Student: The target is large ribosomal subunit protein bL21 from Chlamydiota.

Target sequence: MYAIFESGSKQYLIKEGDIIEVELLKKSSSEKTDVEFKNVLFINDGKNIEIGTPYLKNYYINGKILKEIKGPKVIAFKYKRRKNYKKTTGHRQKYSKVQILKINKVS

Starting binder sequence: GAEDFRRVANAIINYLEKIALEDKGDQYRRDREEIRRRLIELRDLFAVANEEEQERIGQEFEQVNLFFIRVVRRIKAQ

Backbone model:
């Protein structure tokens, strides 16, 4: 079985047990590492396929935040036709490393 | 594993056959046929791929899945 879920602006294809890096998740409590992903787009269990319009409300995904990570420093260029724009702005995207625990169906 | 990948790829291929009956005027036939061709190719490649190739195939599979979902939604919105 695998699912596709949406978190933030991105979609993720996952199976139970996968470790993925998602856009930084906001914790509801500083000590809580459990998360739920409710925006499930797609389910495929090898026999049946379910596709959301846009979401499958009868599914949710349990995960565990393992840690926060910082991506590489990204240099952003802006080009303007009338001006040389060579000033660079550095930033590092933050991600949550998440282990997918279970894909749940609410019957 | 390779058997799990084969099962999920085949499930999409079988779904494409069923959804074809809902595609009014065969409007999305070209897209459905492209998705089927890509899935068969990826399935067959995955069966003999090493670990690095399997990762690359998995990334392509994700893109094919997103395209498949869009096509199905358009067919159902007819």
């Amino acid at each position: 079985m695998y699912a596709i879920f949406e978190s933030g602006s991105k979609q993720y294809l996952i199976k139970e047990g996968d470790i993925i890096e998602v856009e930084l998740l906001k914790k509801s409590s500083s000590e809580k590492t459990d998360v739920e992903f409710k925006n499930v787009l797609f389910i495929n269990d090898g026999k049946n396929i379910e596709i959301g319009t846009p979401y499958l409300k009868n599914y949710y995904i349990n995960g565990k935040i393992l840690k926060e990570i910082k991506g590489p420093k990204v240099i952003a260029f802006k080009y303007k036709r009338r001006k040389n724009y060579k000033k660079t702005t550095g930033h590092r995207q933050k991600y949550s490393k998440v282990q997918i625990l279970k894909i749940n169906k609410v019957s | 594993g390779a058997e799990d990948f084969r099962r999920v790829a085949n499930a999409i291929i079988n779904y494409l056959e069923k959804i074809a009956l809902e595609d009014k005027g065969d409007q999305y036939r070209r897209d459905r046929e492209e998705i089927r061709r890509r899935l068969i190719e990826l399935r067959d490649l995955f069966a003999v791929a090493n670990e690095e190739e399997q990762e690359r195939i998995g990334q392509e599979f994700e893109q094919v899945n997103l395209f498949f979902i869009r096509v199905v939604r358009r067919i159902k919105a007819q």

Tutor: All the structures and outcomes here are computed predictions, untested by experiment.

Student: Does the binder mutation E62W weaken binding?

Tutor: No, predicted binding looks unaffected. E62, on helix 3, touches the target's L13 and hydrogen-bonds to its backbone. Tryptophan gives up that bond and lies against the target's I4 and L13, while the binder's N65 and L66 lose contact with I4. The gains and losses may cancel, and the starting design remains the current lead.

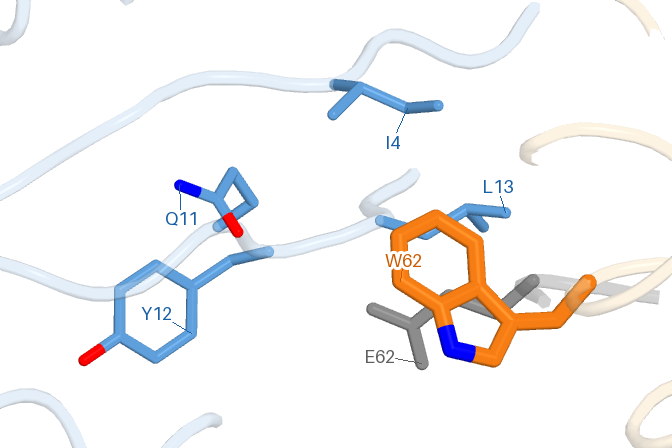
E62W beside target I4, Q11, Y12 and L13, with the old side chain gray, the new one orange and target residues blue. Dashes in these pictures mark polar contacts in a single prediction; a bond that most other predictions lack is treated as absent in the text.

Student: Is the binder worse than the current lead after A11L/F61Y/F68Y?

Tutor: Yes, it is predicted to bind much worse. A11, on helix 1, sits against the target's G46 and I49. On helix 3, F61 meets target L13, and F68 meets target F42, I49 and I51. The variant has no reliable placement. Leucine may crowd the target, and the tyrosine hydroxyls may be costly to bury, but their effects cannot be separated.

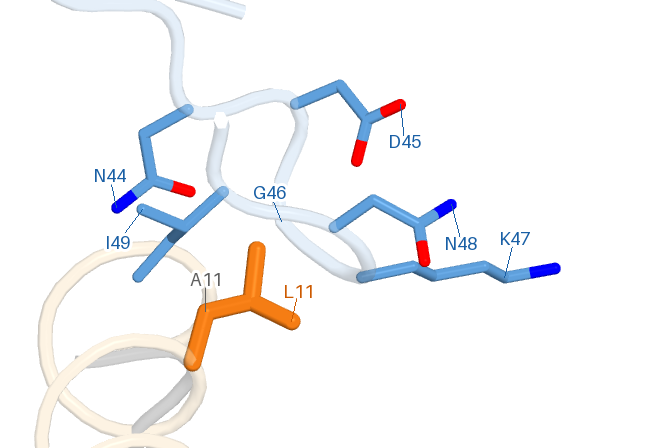
A11L, laid onto the earlier design's pose, near target G46, K47 and I49.

Student: How would you summarise the effect of V8I/I12T/I69W on binding?

Tutor: Greatly reduced binding is predicted. On helix 1, V8 contacts the target's Y2 and N44, and I12 its F42 and I49. I69, on helix 3, rests on target F42 and I51. Threonine offers less nonpolar surface and tryptophan needs far more room, though without a dependable complex, no single mutation can be blamed.

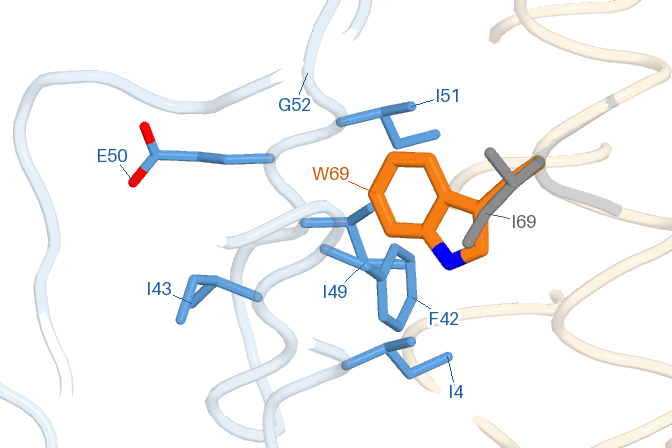
I69W, laid onto the earlier design's pose, near target F42, I49 and I51.

Student: Will the target be bound less tightly after R73K?

Tutor: Yes, less tightly, according to the prediction. R73, on helix 3, touches the target's P54 and hydrogen-bonds to the loop backbone at G52 and P54. Lysine's placement is uncertain. It keeps the positive charge, so arginine's reach and branched hydrogen-bonding group are probably what matter.

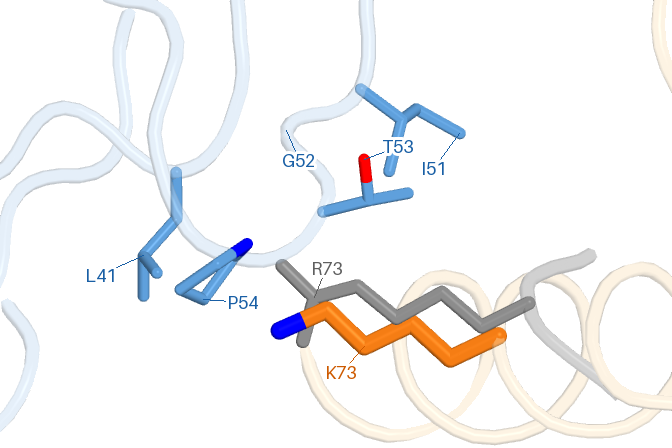
R73K beside target G52, T53 and P54.

Student: If the F61I variant were built, would it beat the current lead?

Tutor: Probably not; it is expected to fall far short. The ring of F61 lies against L13 on a target strand. Isoleucine is also nonpolar, but shorter and branched near the backbone, so it may fill that space poorly. The model cannot settle on how this variant docks.

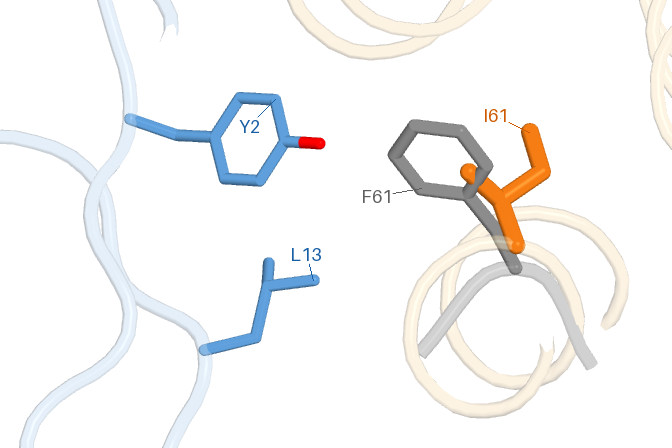
F61I, laid onto the earlier design's pose, near target Y2 and L13.

Student: N65E: keep or toss?

Tutor: Toss; predicted binding worsens. N65, on helix 3, touches the target's I4. Glutamate's contacts are unresolved, but a negative charge beside this nonpolar residue could be hard to accommodate.

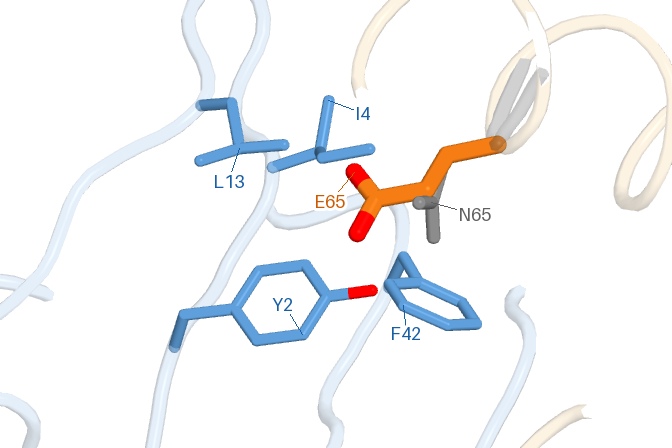
N65E, laid onto the earlier design's pose, near target Y2, I4 and F42.

Student: Does D4E weaken binding?

Tutor: No, it greatly strengthens predicted binding. D4, early in helix 1, has no consistent contact with the target, whereas glutamate hydrogen-bonds to the backbone of target M1. The charge is unchanged, so the extra methylene probably supplies the reach. D4E is carried into the current lead.

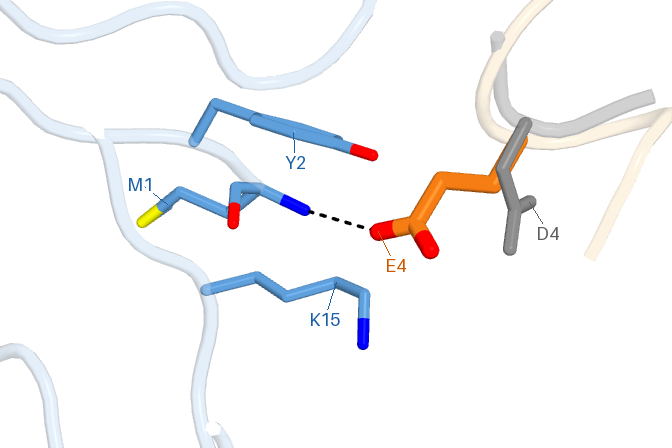
D4E beside target M1, Y2 and K15.

Student: Does F68I/I69Y/V72K make a worse binder than the current lead?

Tutor: Yes, much worse in the prediction, with no trustworthy bound arrangement. These helix 3 residues cover a nonpolar target patch: F68 touches its F42, I49 and I51, I69 its F42, and V72 its I51. Reshaping that cover while adding a charge probably spoils the fit, though each mutation's share is unknown.

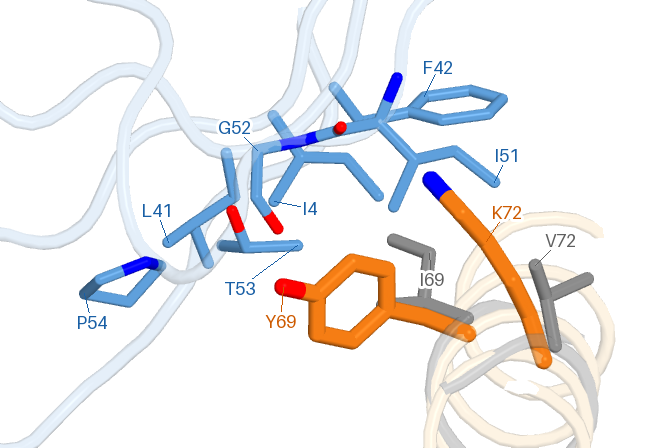
I69Y and V72K, laid onto the earlier design's pose, near target F42, I51 and P54.

Student: In brief, what does Y15M do to binding?

Tutor: It sharply reduces modelled binding. Y15 reaches from helix 1 onto the target's I49 and I51. Methionine cannot be placed with confidence, but a flexible chain plausibly covers those isoleucines less well than a broad, rigid ring.

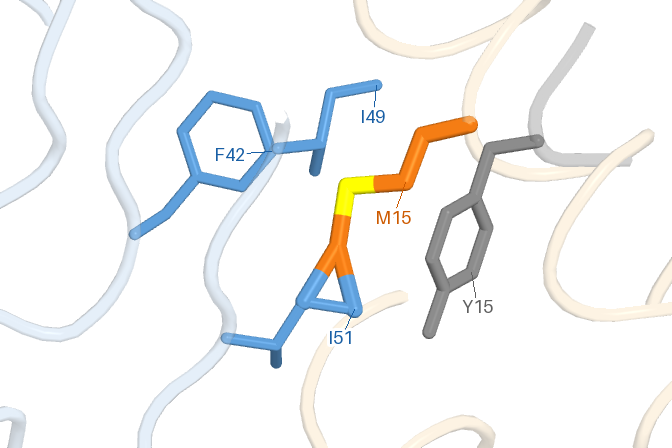
Y15M beside target F42, I49 and I51.

Student: Will the target be held less tightly after L66R?

Tutor: Yes, a far looser hold is predicted. L66, on helix 3, nestles against the target's I4 and Q11. The variant's geometry is uncertain, but a long, charged arginine seems a poor substitute for compact leucine beside target I4.

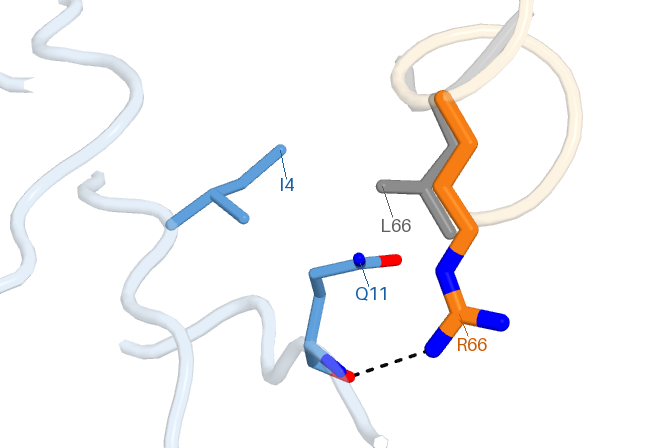
L66R beside target I4 and Q11.

Student: Assuming A11D were built, would it outdo the current lead?

Tutor: Probably not; its computed binding falls far short. Alanine's contacts with target G46 and I49 give way to a hydrogen bond with target N44. Meanwhile, the binder's V8 loses its hold on N44, and its E4 trades the bond to target M1 for contact with target K15. The new charge may sit badly against this loop and displace helix 1.

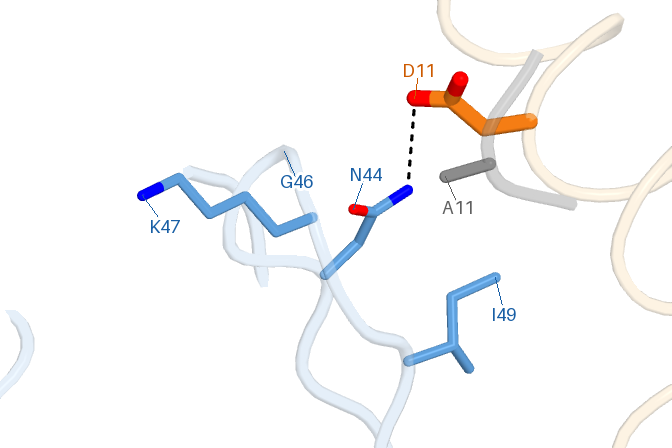
A11D beside target N44, G46, K47 and I49.

Student: Keep or toss F68W, binding-wise?

Tutor: Toss; predicted binding is much worse. F68 fits among the target's F42, I49 and I51. Tryptophan is aromatic too, but yields no convincing complex, perhaps because its larger ring system overfills the site.

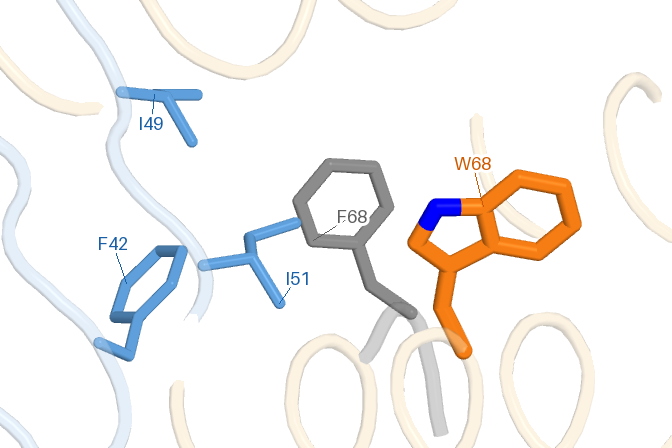
F68W, laid onto the earlier design's pose, near target F42, I49 and I51.

Student: Does A11N weaken binding?

Tutor: No, it is predicted to strengthen it greatly. Asparagine keeps alanine's contacts with target G46 and I49, adds K47, and hydrogen-bonds to the target's N44 and N48 backbone. The binder's N65 also gains contact with target F42. Asparagine is about the size of aspartate, but neutral and able to donate hydrogen bonds, which may explain their opposite effects. The current lead now carries D4E/A11N.

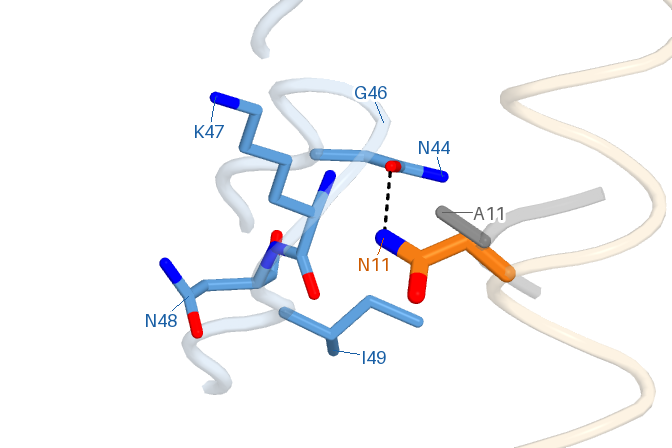
A11N beside target N44, G46, K47, N48 and I49.

Student: Is V8H/N11D/I12W a worse binder than the current lead?

Tutor: Yes, it is expected to bind far worse. Larger rings replace V8, against target Y2 and N44, and I12, against target I49, while N11 loses its hydrogen-donating amide. The new contacts are unclear. Aspartate is suspect given A11D, but crowding could also contribute.

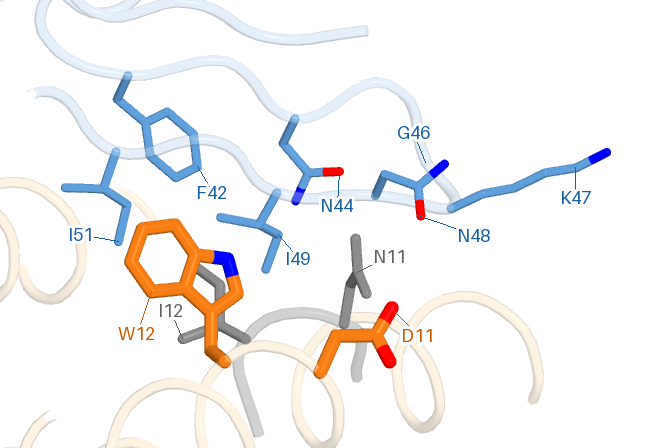
N11D and I12W beside target F42, N44, N48 and I49.

Student: Can you sum up the binding consequence of N65H?

Tutor: Much reduced binding, as modelled. Like N65 in the current lead, histidine hydrogen-bonds to target Y2 and touches target Y2, I4 and F42, so the local contacts don't explain it. However, the binder's E4 loses its bond to target M1, and its V8 loses target N44. The bulkier ring may shift how helix 1 sits.

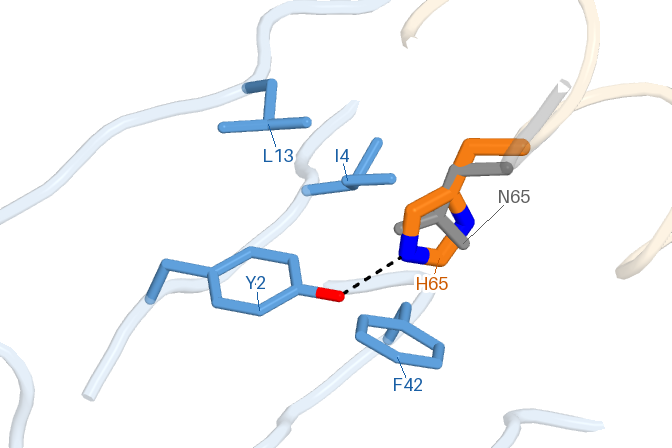
N65H beside target Y2, I4, L13 and F42.

Student: Will the target be bound less tightly after E62R/N65H/F68Y?

Tutor: Yes, far less tightly in the prediction, which finds no clear docking arrangement. The mutations reverse a charge beside target L13, add bulk near target Y2, and bring a hydroxyl toward target F42 and I51. N65H is harmful alone, so this says little about the other two.

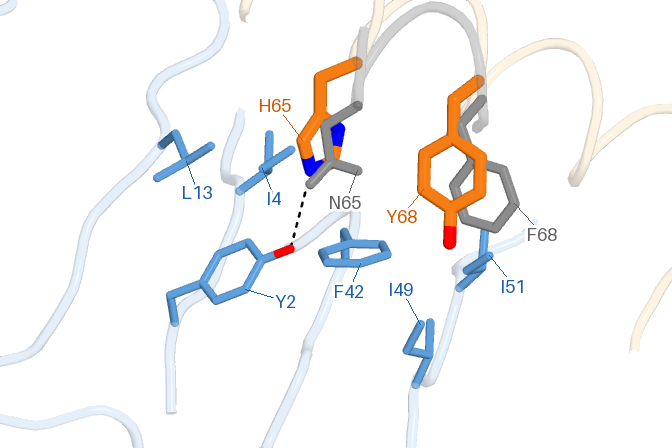
N65H and F68Y beside target Y2, I4, F42 and I51.

Student: If V8E/N11S/E62F were built, would it beat the current lead?

Tutor: Most likely, yes; predicted binding improves. E8 keeps valine's contact with target Y2 and its backbone hydrogen bond to target N44, and adds a salt bridge to target K15 and a bond to the M1 backbone. S11 still bonds to target N44 and touches G46 and K47, but lets go of N48 and I49. Where E62 meets only target L13, F62 spreads across target I4, Q11, Y12 and L13, although the binder's L66 loses I4. Charge pairing and wider coverage may both help, but no mutation is isolated. All three enter the current lead.

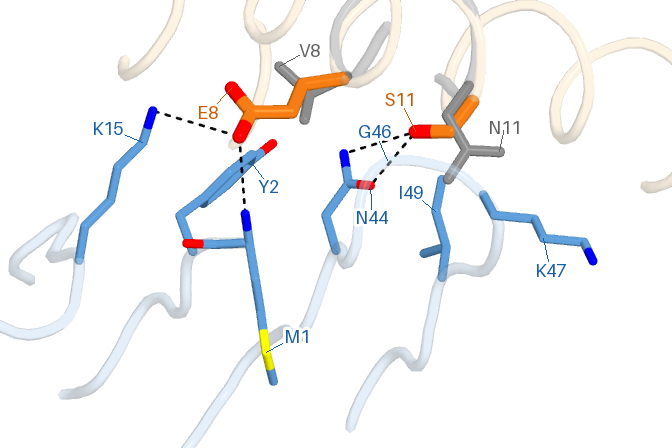
N11S and V8E beside target M1, Y2, K15, N44 and G46.

Student: E8N/E22K/F68L: keep or toss?

Tutor: Either; predicted binding is about the same, so the current lead stays. N8 retains target Y2 and N44 but loses K15 and M1, and the binder's E4 also loses its M1 bond. Position 22, on helix 1, makes no lasting contact either way. L68 keeps target F42 and I51 but not I49, while the binder's K76 gains target T53. The contacts don't readily explain why the losses cost so little.

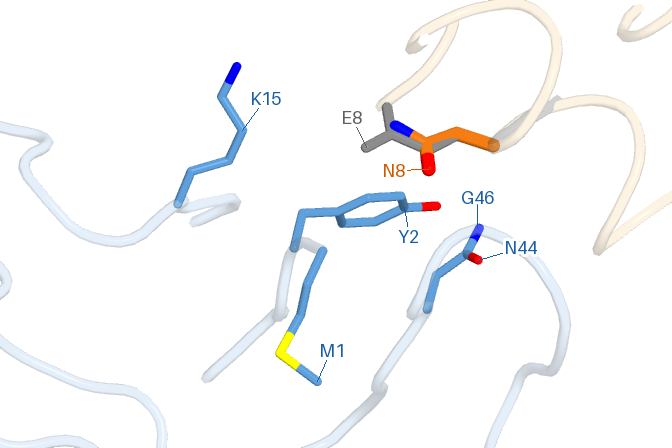
E8N beside target M1, Y2, K15 and N44.

Student: Does S11A/L21K/F68L weaken binding?

Tutor: No, modelled binding looks unaffected, and the current lead is unchanged. A11 still touches target G46 and K47, without serine's bond to N44. Position 21, on helix 1, has no stable target contact before or after. L68 again loses target I49, while the binder's I69 gains target I51, perhaps compensating. The binder's R7 and F61 lose target G46 and L13, respectively.

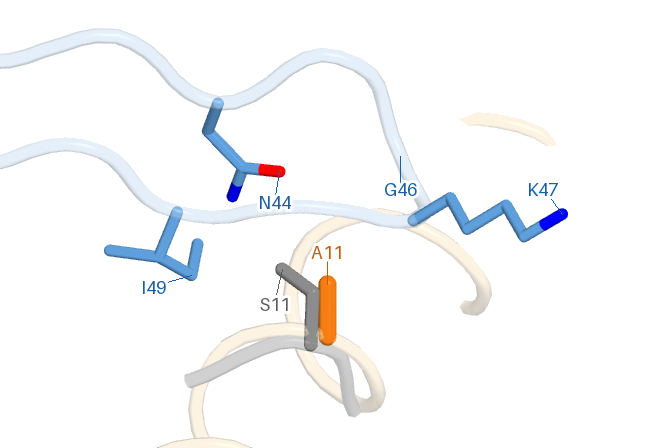
S11A beside target N44, G46, K47 and I49.

Student: Which design is best overall?

Tutor: The one carrying D4E/V8E/A11S/E62F relative to the start. It is predicted to bind far better than the starting design, and its interface is modelled with confidence.

Final sequence: GAEEFRREANSIINYLEKIALEDKGDQYRRDREEIRRRLIELRDLFAVANEEEQERIGQEFFQVNLFFIRVVRRIKAQ

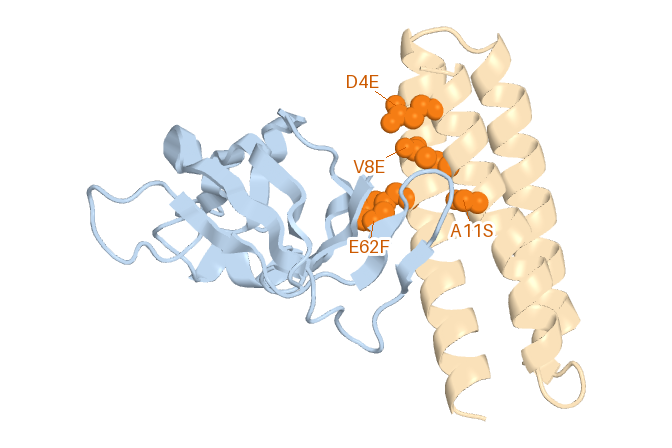
The whole final complex, with the target pale blue, the binder pale orange and the side chains of D4E/V8E/A11S/E62F as orange spheres.

Student: What does this target want from a binder?

Tutor: The predictions favor a closely fitted nonpolar face against the target's strands. The binder's I12, Y15, F68, I69 and V72 cover target F42, I49 and I51, while its F61, F62 and L66 cover the region around target I4 and L13. Rings are preferred over the alternatives tried at binder positions 15 and 61. Position 68 takes phenylalanine and, alongside other mutations, leucine.

Around that face, they favor polar side chains of suitable length on the binder: glutamate at 4 to reach target M1, asparagine at 65 beside target Y2, and arginine at 73 for the target's G52 and P54 backbone. Position 11 suits a small neutral residue, with the clearest support for asparagine. Glutamate at 8 pairs with target K15, though that pairing appears dispensable.

They disfavor aspartate at 11, glutamate or histidine at 65, arginine at 66, tryptophan at 68 and lysine at 73. Even within one chemical class, a side chain needs the reach and shape that suit its site.